Designing an antibody Fv against phosphoribosyl-ATP pyrophosphatase

One helical glutamate stood out in this site on bacterial phosphoribosyl-ATP pyrophosphatase, an enzyme of histidine biosynthesis: five loops of the starting antibody converged on it. However plausible they look, all structures and binding effects described here were computed, and none was measured.

Target sequence: MTEPLDPLMRLMQTLAERAETRPSGSYTTKLMEGGAAKIGQKVREEAEELIEAALETGDTGRAHFVYEAADLVYHTLVLLAWKGVDLTEVAAELARREGTSGLVEKASRKTNHNSSEK

Starting Fv: VH: EVQLVESGGGLIQPGGSLRLSCVVSGFAIMFNGASWIRQAPGKGLEWVSVIFVLGGTYYADSVKGRFTISRDSSQNTLYLQMNSLRAEDTAVYYCARTQPMREAWGQGTLVTVSS VL: DIQMTQSPSPLSASVGDRVTITCQASQDISNRLNWYQQKPGKAPKLLIHDASSLQAGVPSRFSGSGSGTDFTFTISSLQPEDIATYYCQQAYSNTRTFGGGTKVEIK

Modelled complex:
């Protein structure tokens, strides 16, 4: 393991492949066969569980919160894979929002280097 | 904008070899399966090969043992190595993203195998 | 490999006709069947995936049905711009075979 986000990248690749190969009997295949409606239901459920876990305290509460956050991320990635959207597209949109602030500032204020180094 | 651009086609004698390239932009091949599909002049579509996201490769029976699909994720490029070419391999070769929600095709590159 | 048999080939029909193309798989492929349209000189275009799911932007006169081994593609009212060759493709196995194609012409 060289980077903290490497498991996220590997998970995205696994889900992207499953969207294409649809292995019989897999949980992922069942979700994808239900499309946006079924996957979206799971995303809503996991979001509620994450919010509830945010109110828990102590080490146990923290561990539960991380667990629910991972579940929400997982099902969000399932929806991306079903739609055929990869993480580079999401990353590009987030980067565009930084650039959009820079573009708006160029149109209405003096030109500066963007904070794109971050 | 999604683009797939094939190159490497040409005229070759039977028994020869060619390597086709498909340079991809607008999506990352590390997250997407990609295929080669061919079409002989005046004929139908024939699936040739696929490489899935985790690197698994599969081939049509007609090309097994002679063709090898591969990719270079750092260059976002798909390849097809074609060995022991035969006259019946003459076709336009397309590369394509195989995800049905986001399918895309290249323009094709012509391979002609003739004495 | 899973073999896909398309019929009829070719097909002639009049504008406004209901056109039906069938595709038969050599084994059960669940609903994992795609339909493509190819016009002369152009790359194929996916119209329907998973037997019946219409791609965005595809006119509603196109439809697909079926499961298992027998699949049907229908154009409810043939238009002049629908002159093309249509192909089915199974996506059940990793060896993604195509049917032989059906050329649709206007009488």

Numbering runs sequentially along each chain, without an antibody numbering scheme. Binder residues are marked heavy or light.

The glutamate, target Glu20, initially met heavy Gly33, Phe52 and Thr98 and light Arg32 and Arg96. Heavy Phe31 lay against target Met9, Met12, Gln13, Asp86 and Thr88. CDR-H2 followed the target helix from Gln13 to Thr21, while CDR-H3 reached target Ala81 through Gly84 and Glu89. Each mutant was built on and compared with the incumbent, the best design up to that point.

Mutant 1. The binder with heavy Met30Leu + Phe52Leu + Met101Ile was predicted to be a comparable hit to the incumbent, here the starting design, and was set aside. Heavy Leu30 added packing against target Gln13, but heavy Leu52 no longer reached target Glu20, and heavy Ile101 only grazed target Trp82 and Lys83. Light Arg96 gained a salt bridge to target Glu20, while heavy Gly33 and Gln99 lost hydrogen bonds and light Asp50 lost its salt bridge to target Arg22. Gains and losses may have cancelled.

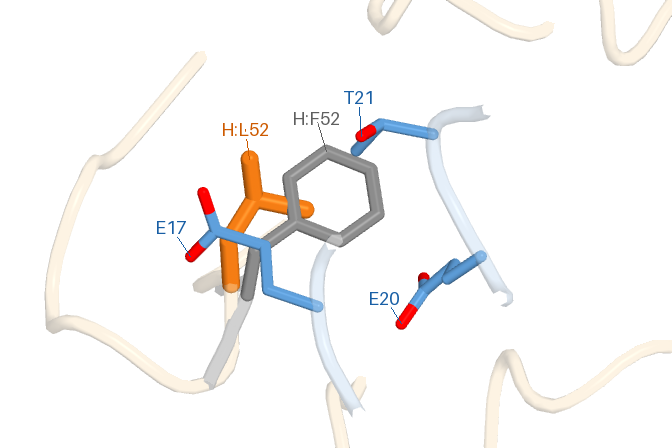
Heavy Phe52Leu beside target Glu17, Glu20 and Thr21, with the old side chain gray, the new one orange and target residues blue. Here and below, any dashes link polar atoms that lie close in one sampled model; the description keeps to bonds found in a majority of the models.

Mutant 2. In the light Ser30Arg variant, modelled binding was about as strong as in the incumbent, which stayed. The CDR-L1 serine had no lasting partner, whereas arginine formed a salt bridge with target Glu33 and a hydrogen bond to the backbone of target Arg22. Heavy Leu54 meanwhile lost its packing against target Thr14, which may have offset the gain.

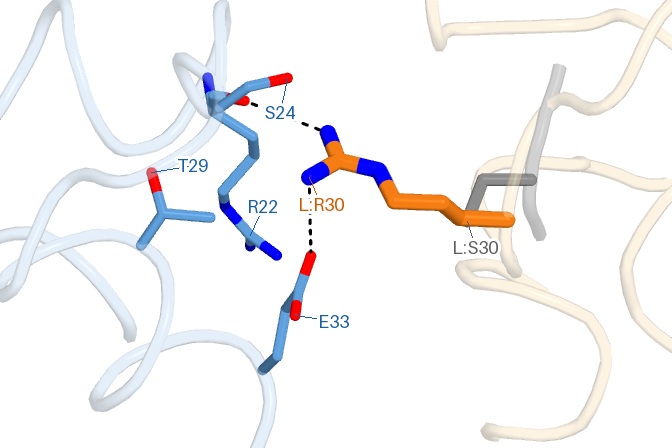
Light Ser30Arg with target Arg22, Ser24, Thr29 and Glu33.

Mutant 3. The binder with heavy Gln99His was expected to bind more avidly than the incumbent, and the swap was carried forward. At this CDR-H3 position, both residues hydrogen-bonded to the backbone of target Ala81 and rested against target Gly84, so the contacts did not explain the gain. Histidine has fewer rotatable bonds and may have held the same arrangement at less cost in flexibility.

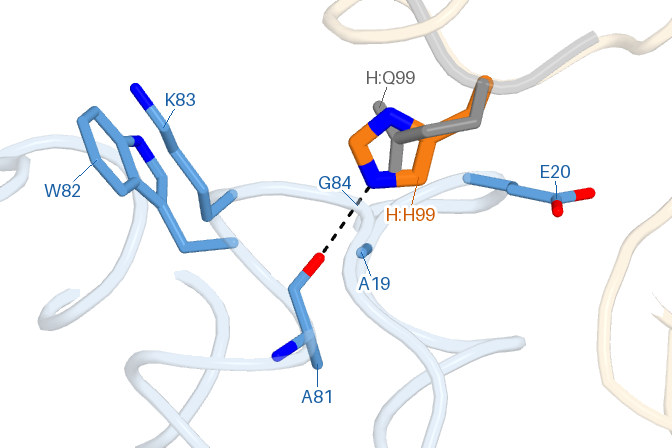
Heavy Gln99His with target Glu20 and Ala81 through Gly84.

Mutant 4. Heavy Thr98Ala gave a hit predicted to be comparable to the incumbent and was not kept. Alanine, which has no hydroxyl, gave up threonine's hydrogen bond to target Glu20. The incumbent's backbone hydrogen bond from heavy Ala28 to target Asp86 also disappeared. Neither seemed to contribute much, perhaps because water could satisfy the same groups.

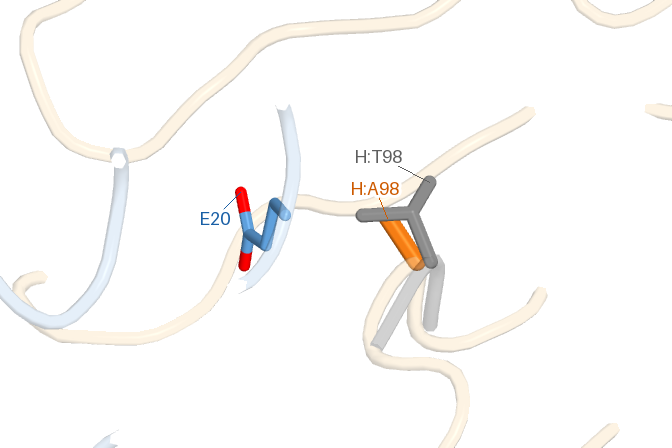
Heavy Thr98Ala beside target Glu20.

Mutant 5. In the heavy Phe27Gln variant, computed binding roughly matched that of the incumbent, so phenylalanine stayed. The CDR-H1 ring had only brushed target Asp86, and glutamine made similarly faint contact with target Gly84 and Asp86. Heavy His99 gained packing against target Glu20 without evident benefit.

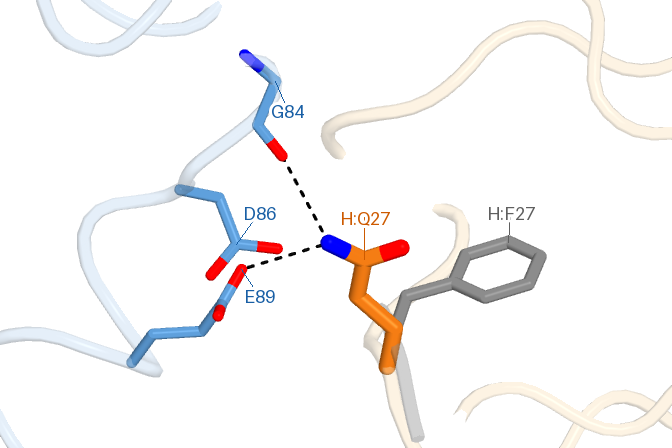
Heavy Phe27Gln with target Gly84, Asp86 and Glu89.

Mutant 6. The binder with heavy Gly33Ala + Val53Ile + Thr98Tyr was expected to bind far less avidly than the incumbent. It could not be placed reliably on the target, leaving its contacts unknown. Previously, the heavy Gly33 backbone and heavy Thr98 had hydrogen-bonded to target Glu20, and heavy Val53 had sat against target Gln13, Ala16 and Glu17. All three swaps added bulk facing one helix, which suggested crowding, though none could be blamed individually.

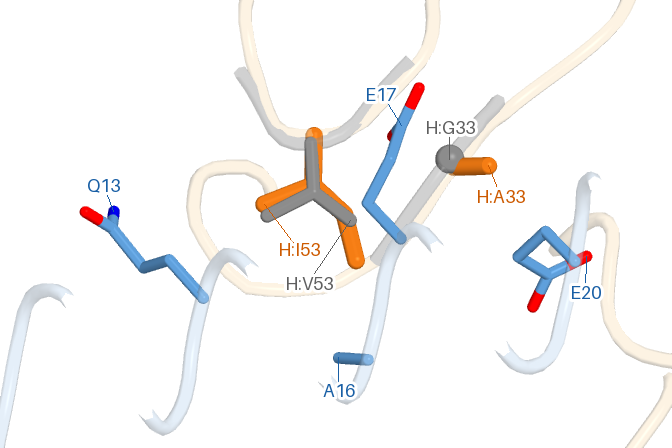
Heavy Val53Ile + Gly33Ala with target Gln13, Ala16, Glu17 and Glu20.

Mutant 7. Heavy Phe27Trp + heavy Phe52Leu + light Arg32Gly made a weaker predicted hit than the incumbent. Light Arg32 had lain along target Arg22 and hydrogen-bonded to the backbone of target Glu20; glycine did neither. Heavy Trp27 found no stable partner, heavy Leu52 lost contact with target Glu20, and the heavy Ala28 bond to target Asp86 lapsed. Because the leucine had been tolerated in mutant 1, the missing arginine was a plausible cause, but it was not isolated.

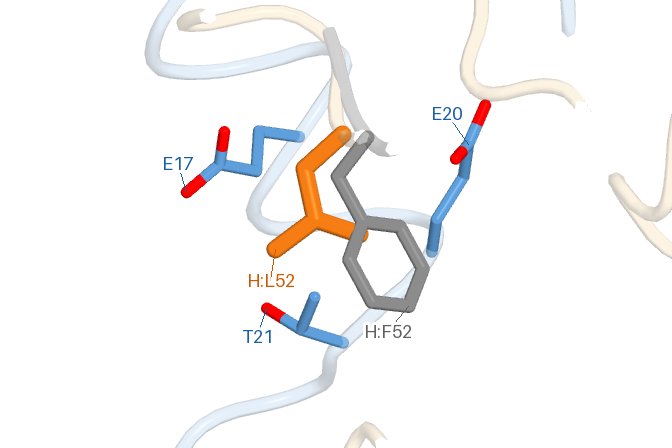
Heavy Phe52Leu with target Glu17, Glu20 and Thr21.

Mutant 8. In the heavy Val53Ile variant, the modelled hold on the target was weaker than in the incumbent. Isoleucine kept target Ala16 and Glu17 but lost Gln13. The neighbouring CDR-H1 loosened too: heavy Ala28 and Met30 lost their backbone hydrogen bonds, and heavy Phe31 came away from target Met9. One extra methylene seemed too much for this close fit against the helix.

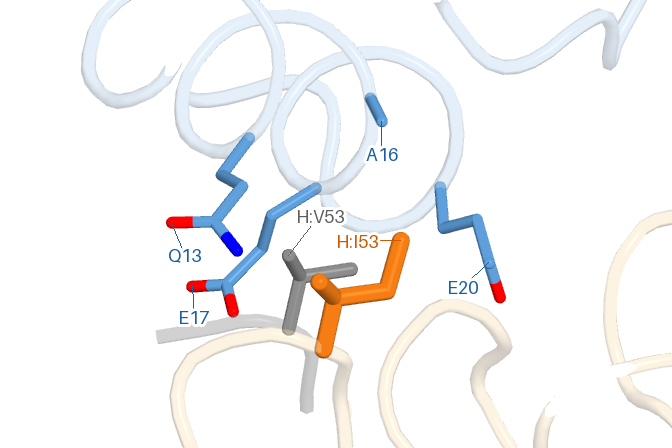
Heavy Val53Ile with target Gln13, Ala16, Glu17 and Glu20.

Mutant 9. The binder with heavy Ala28His + heavy Phe31Leu + light Arg32Lys was expected to bind much less avidly than the incumbent, and no trustworthy complex emerged. Heavy Phe31 had bridged two target segments, around Met12 and Asp86, with heavy Ala28 bonded to the latter. Leucine lacks that broad flat face, histidine needs more room than alanine, and lysine lacks the guanidinium group that light Arg32 had offered near target Glu20 and Arg22. Any of these could have contributed.

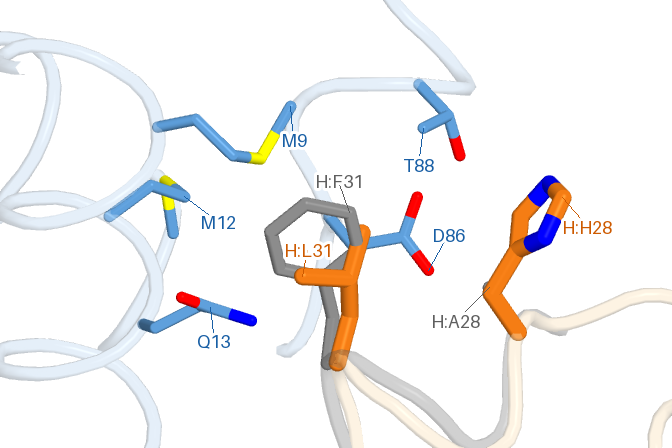
Heavy Phe31Leu + Ala28His with target Met9, Met12, Gln13, Asp86 and Thr88.

Mutant 10. Heavy Phe52His was computed to give a weaker hit than the incumbent. Histidine stayed against target Glu17 and Thr21 but lost Glu20. Leucine had lost the same contact in mutant 1 without a net penalty, albeit alongside other swaps. Polarity may therefore have mattered too, since imidazole is a poorer partner for the carbon-rich parts of glutamate and threonine.

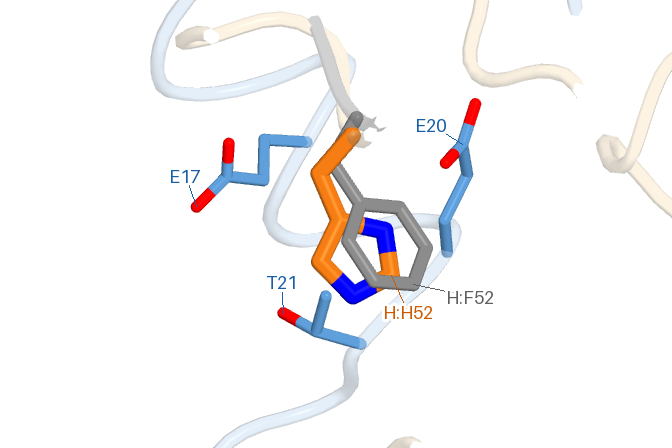
Heavy Phe52His with target Glu17, Glu20 and Thr21.

Mutant 11. In the heavy Asn32Ala + heavy Phe52Leu + light Ser30Arg variant, predicted binding was stronger than in the incumbent, and all three swaps were carried forward. Light Arg30 again reached target Glu33 and the Arg22 backbone, and now also packed against and hydrogen-bonded to target Ser24. Heavy Leu52 kept target Glu17 and Thr21. Heavy Ala32 merely skimmed target Glu20, and target Asp86 lost its hydrogen bonds from heavy positions 28 and 32. The arginine alone had brought no gain on an earlier background, so credit went to the combination.

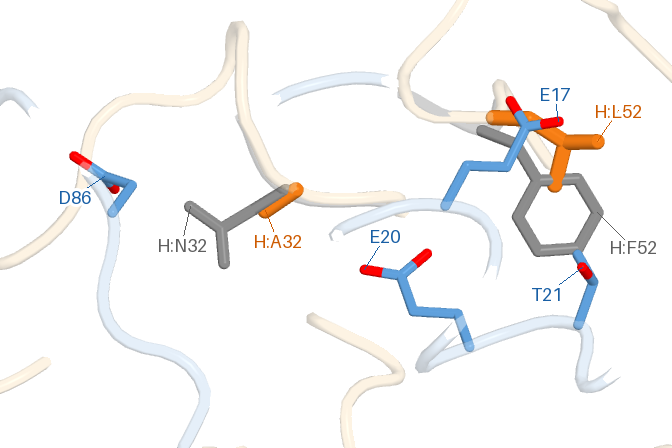
Heavy Phe52Leu + Asn32Ala with target Glu17, Glu20, Thr21 and Asp86.

Mutant 12. The binder with heavy Ala28Ser was expected to bind about as avidly as the new incumbent and was not adopted. Both residues made only glancing contact with target Asp86 and Thr88, and the added hydroxyl found no hydrogen bond there. Extra packing between heavy Met30 and target Gln13 made no apparent difference.

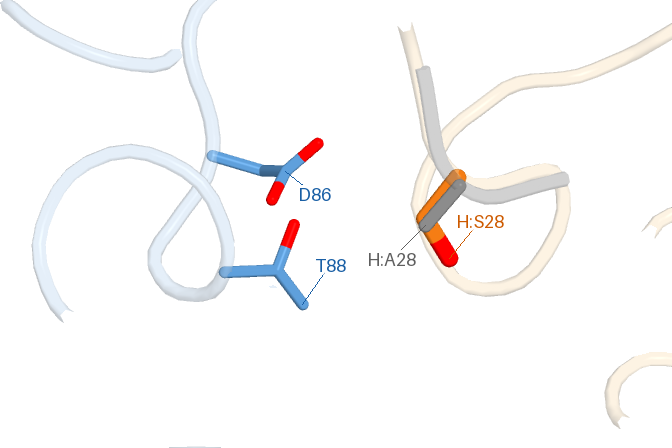
Heavy Ala28Ser with target Asp86 and Thr88.

Mutant 13. Heavy Thr98Ala, on this newer background, was predicted to be a comparable hit to the incumbent and was left out. Threonine by now hardly reached target Glu20, and alanine had no persistent target contact. As in mutant 4, the hydroxyl appeared dispensable.

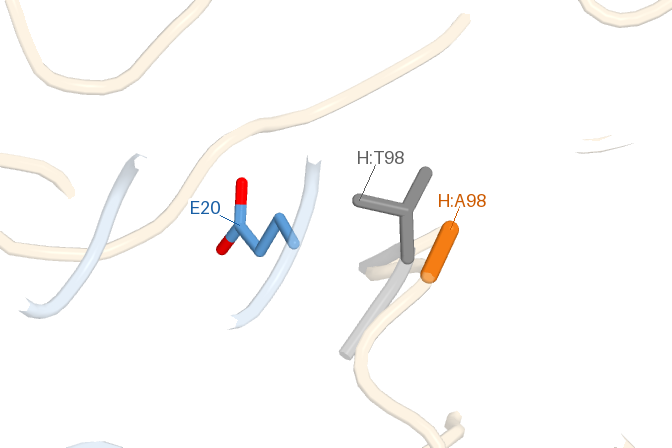
Heavy Thr98Ala near target Glu20.

Mutant 14. In the heavy Arg102His variant, computed binding was weaker than in the incumbent. The CDR-H3 arginine had packed against target Gly84, hydrogen-bonded to its backbone and formed a salt bridge with target Glu89. Histidine lost all three interactions and only brushed target Lys83 and Gly84, probably because it was too short and rigid to reach.

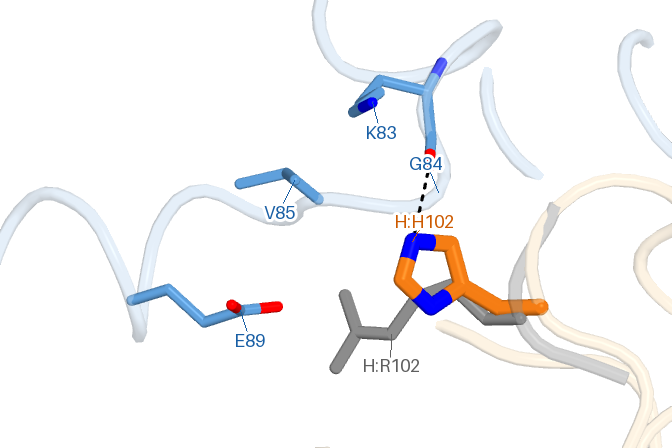
Heavy Arg102His with target Lys83, Gly84, Val85 and Glu89.

Mutant 15. The binder with heavy Glu103Ala was expected to bind about as avidly as the incumbent, which remained in place. Neither residue engaged the target consistently. Removing a negative charge outside the contact surface apparently offered little, despite the site's many acidic residues.

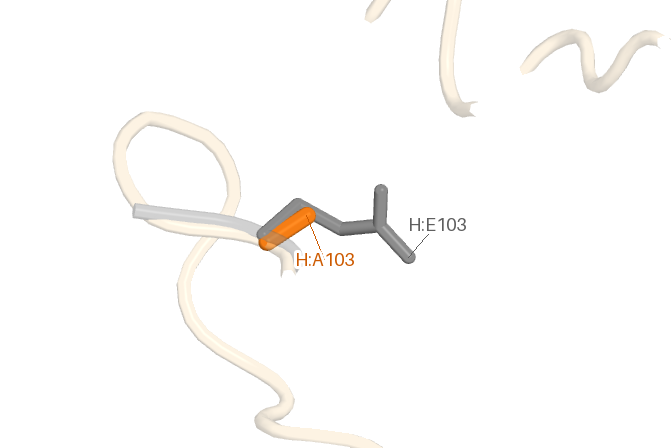
Heavy Glu103Ala, with no target residue near enough to be drawn.

Mutant 16. Heavy His99Asn + heavy Met101Phe + light Arg30Glu made a far weaker predicted hit than the incumbent, with no dependable binding geometry. Glutamate at light 30 may have repelled target Glu33, formerly its salt-bridge partner. Asparagine may have fallen short of the target Ala81 backbone, and a rigid phenyl ring may have fitted target Trp82 and Lys83 less well than flexible methionine. These possibilities could not be separated.

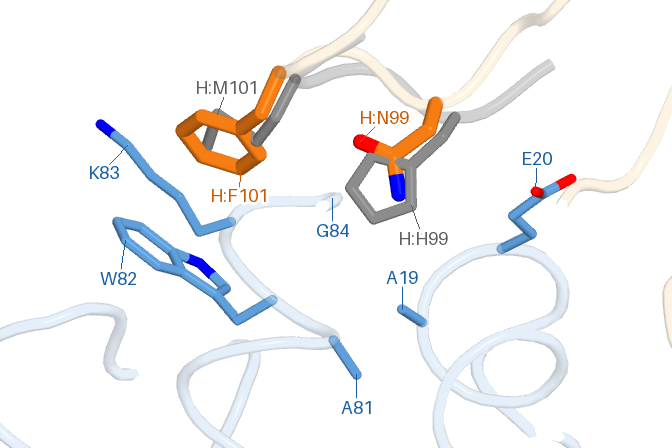
Heavy His99Asn + Met101Phe with target Glu20 and Ala81 through Gly84.

Mutant 17. In the heavy Leu52Phe + light Arg30Leu + light Arg32Met variant, modelled binding was far weaker than in the incumbent. Heavy Phe52 recovered its packing against target Glu20. However, light Leu30 lost the bonds to target Arg22, Ser24 and Glu33, and light Met32 kept its packing against target Arg22 but lost the hydrogen bond to the target Glu20 backbone. The likeliest reading was that nonpolar side chains could not replace the two arginines on this polar surface.

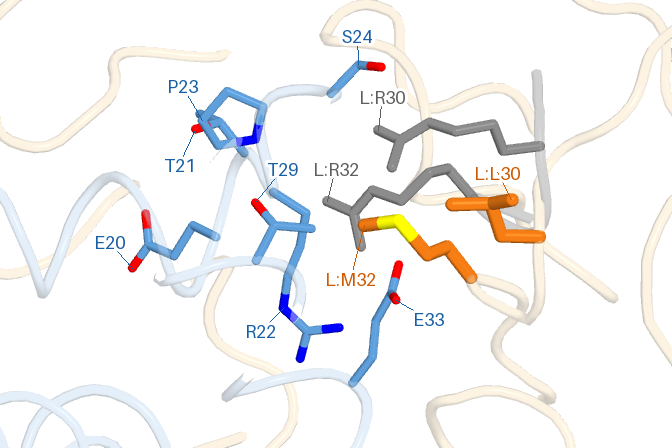
Light Arg30Leu + Arg32Met with target Glu20, Arg22, Ser24 and Glu33.

Mutant 18. The binder with heavy Arg102Gln was expected to bind about as avidly as the incumbent, so arginine stayed. Glutamine lost the salt bridge to target Glu89 but still lay against target Gly84 and hydrogen-bonded to the backbone of target Lys83. Set beside mutant 14, this suggested that packing and reaching the target backbone mattered more than charge.

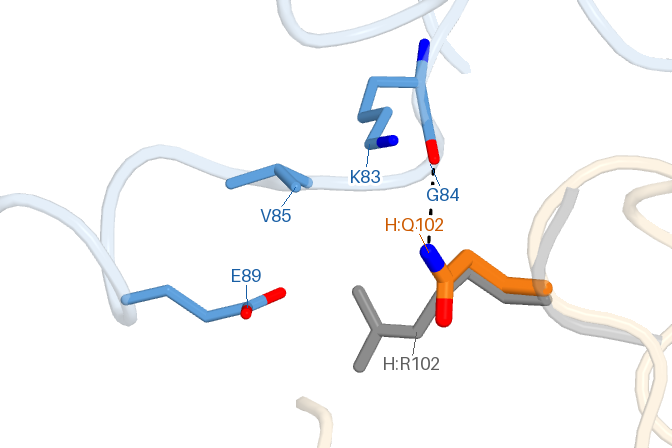
Heavy Arg102Gln with target Lys83, Gly84, Val85 and Glu89.

The best design overall was mutant 11, which differed from the start by heavy Asn32Ala + heavy Phe52Leu + heavy Gln99His + light Ser30Arg. It was predicted to bind far better than the starting Fv, with moderate confidence in the modelled interface.

Final Fv: VH: EVQLVESGGGLIQPGGSLRLSCVVSGFAIMFAGASWIRQAPGKGLEWVSVILVLGGTYYADSVKGRFTISRDSSQNTLYLQMNSLRAEDTAVYYCARTHPMREAWGQGTLVTVSS VL: DIQMTQSPSPLSASVGDRVTITCQASQDIRNRLNWYQQKPGKAPKLLIHDASSLQAGVPSRFSGSGSGTDFTFTISSLQPEDIATYYCQQAYSNTRTFGGGTKVEIK

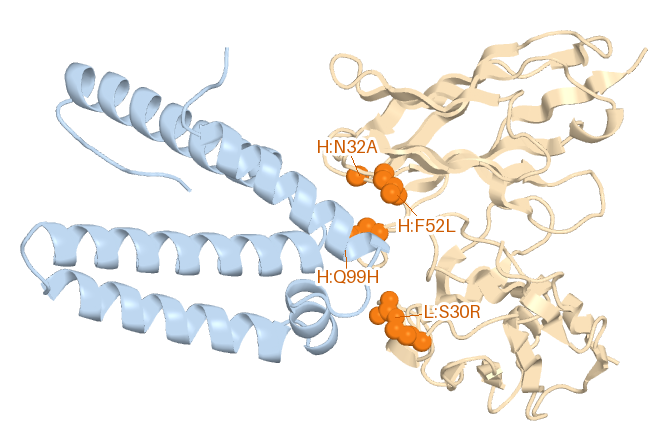
The whole final complex, with the target pale blue, the binder pale orange and side chains that differ from the start as orange spheres.

Along the target helix from Met9 to Thr21, the predictions favored closely fitted nonpolar side chains: phenylalanine at heavy 31, leucine or phenylalanine at heavy 52, valine at heavy 53 and the unvaried leucine at heavy 54. Backbone hydrogen bonds, including that from heavy Gly33 to target Glu20, accompanied this packing. Histidine at heavy 52 and isoleucine at heavy 53 each weakened predicted binding alone, whereas the case for keeping heavy Phe31 and Gly33 rested on their contacts and on combined swaps.

Around target Ala81 to Gly84, the predictions favored residues able to hydrogen-bond to the backbone: histidine at heavy 99, the only swap that helped by itself, and arginine or glutamine, but not histidine, at heavy 102. Heavy Met101 supplied the packing against target Trp82 and Lys83. Across target Glu20, Arg22, Ser24 and Glu33, the preference was for long, positively charged donors, namely arginines at light 30 and 32.

Modest swaps at heavy 27, 28, 98 and 103 made little computed difference. The changes to avoid, by these predictions, were combinations that added bulk against the helix, removed the heavy Phe31 ring, or put acidic, nonpolar or very small residues in place of the two CDR-L1 arginines.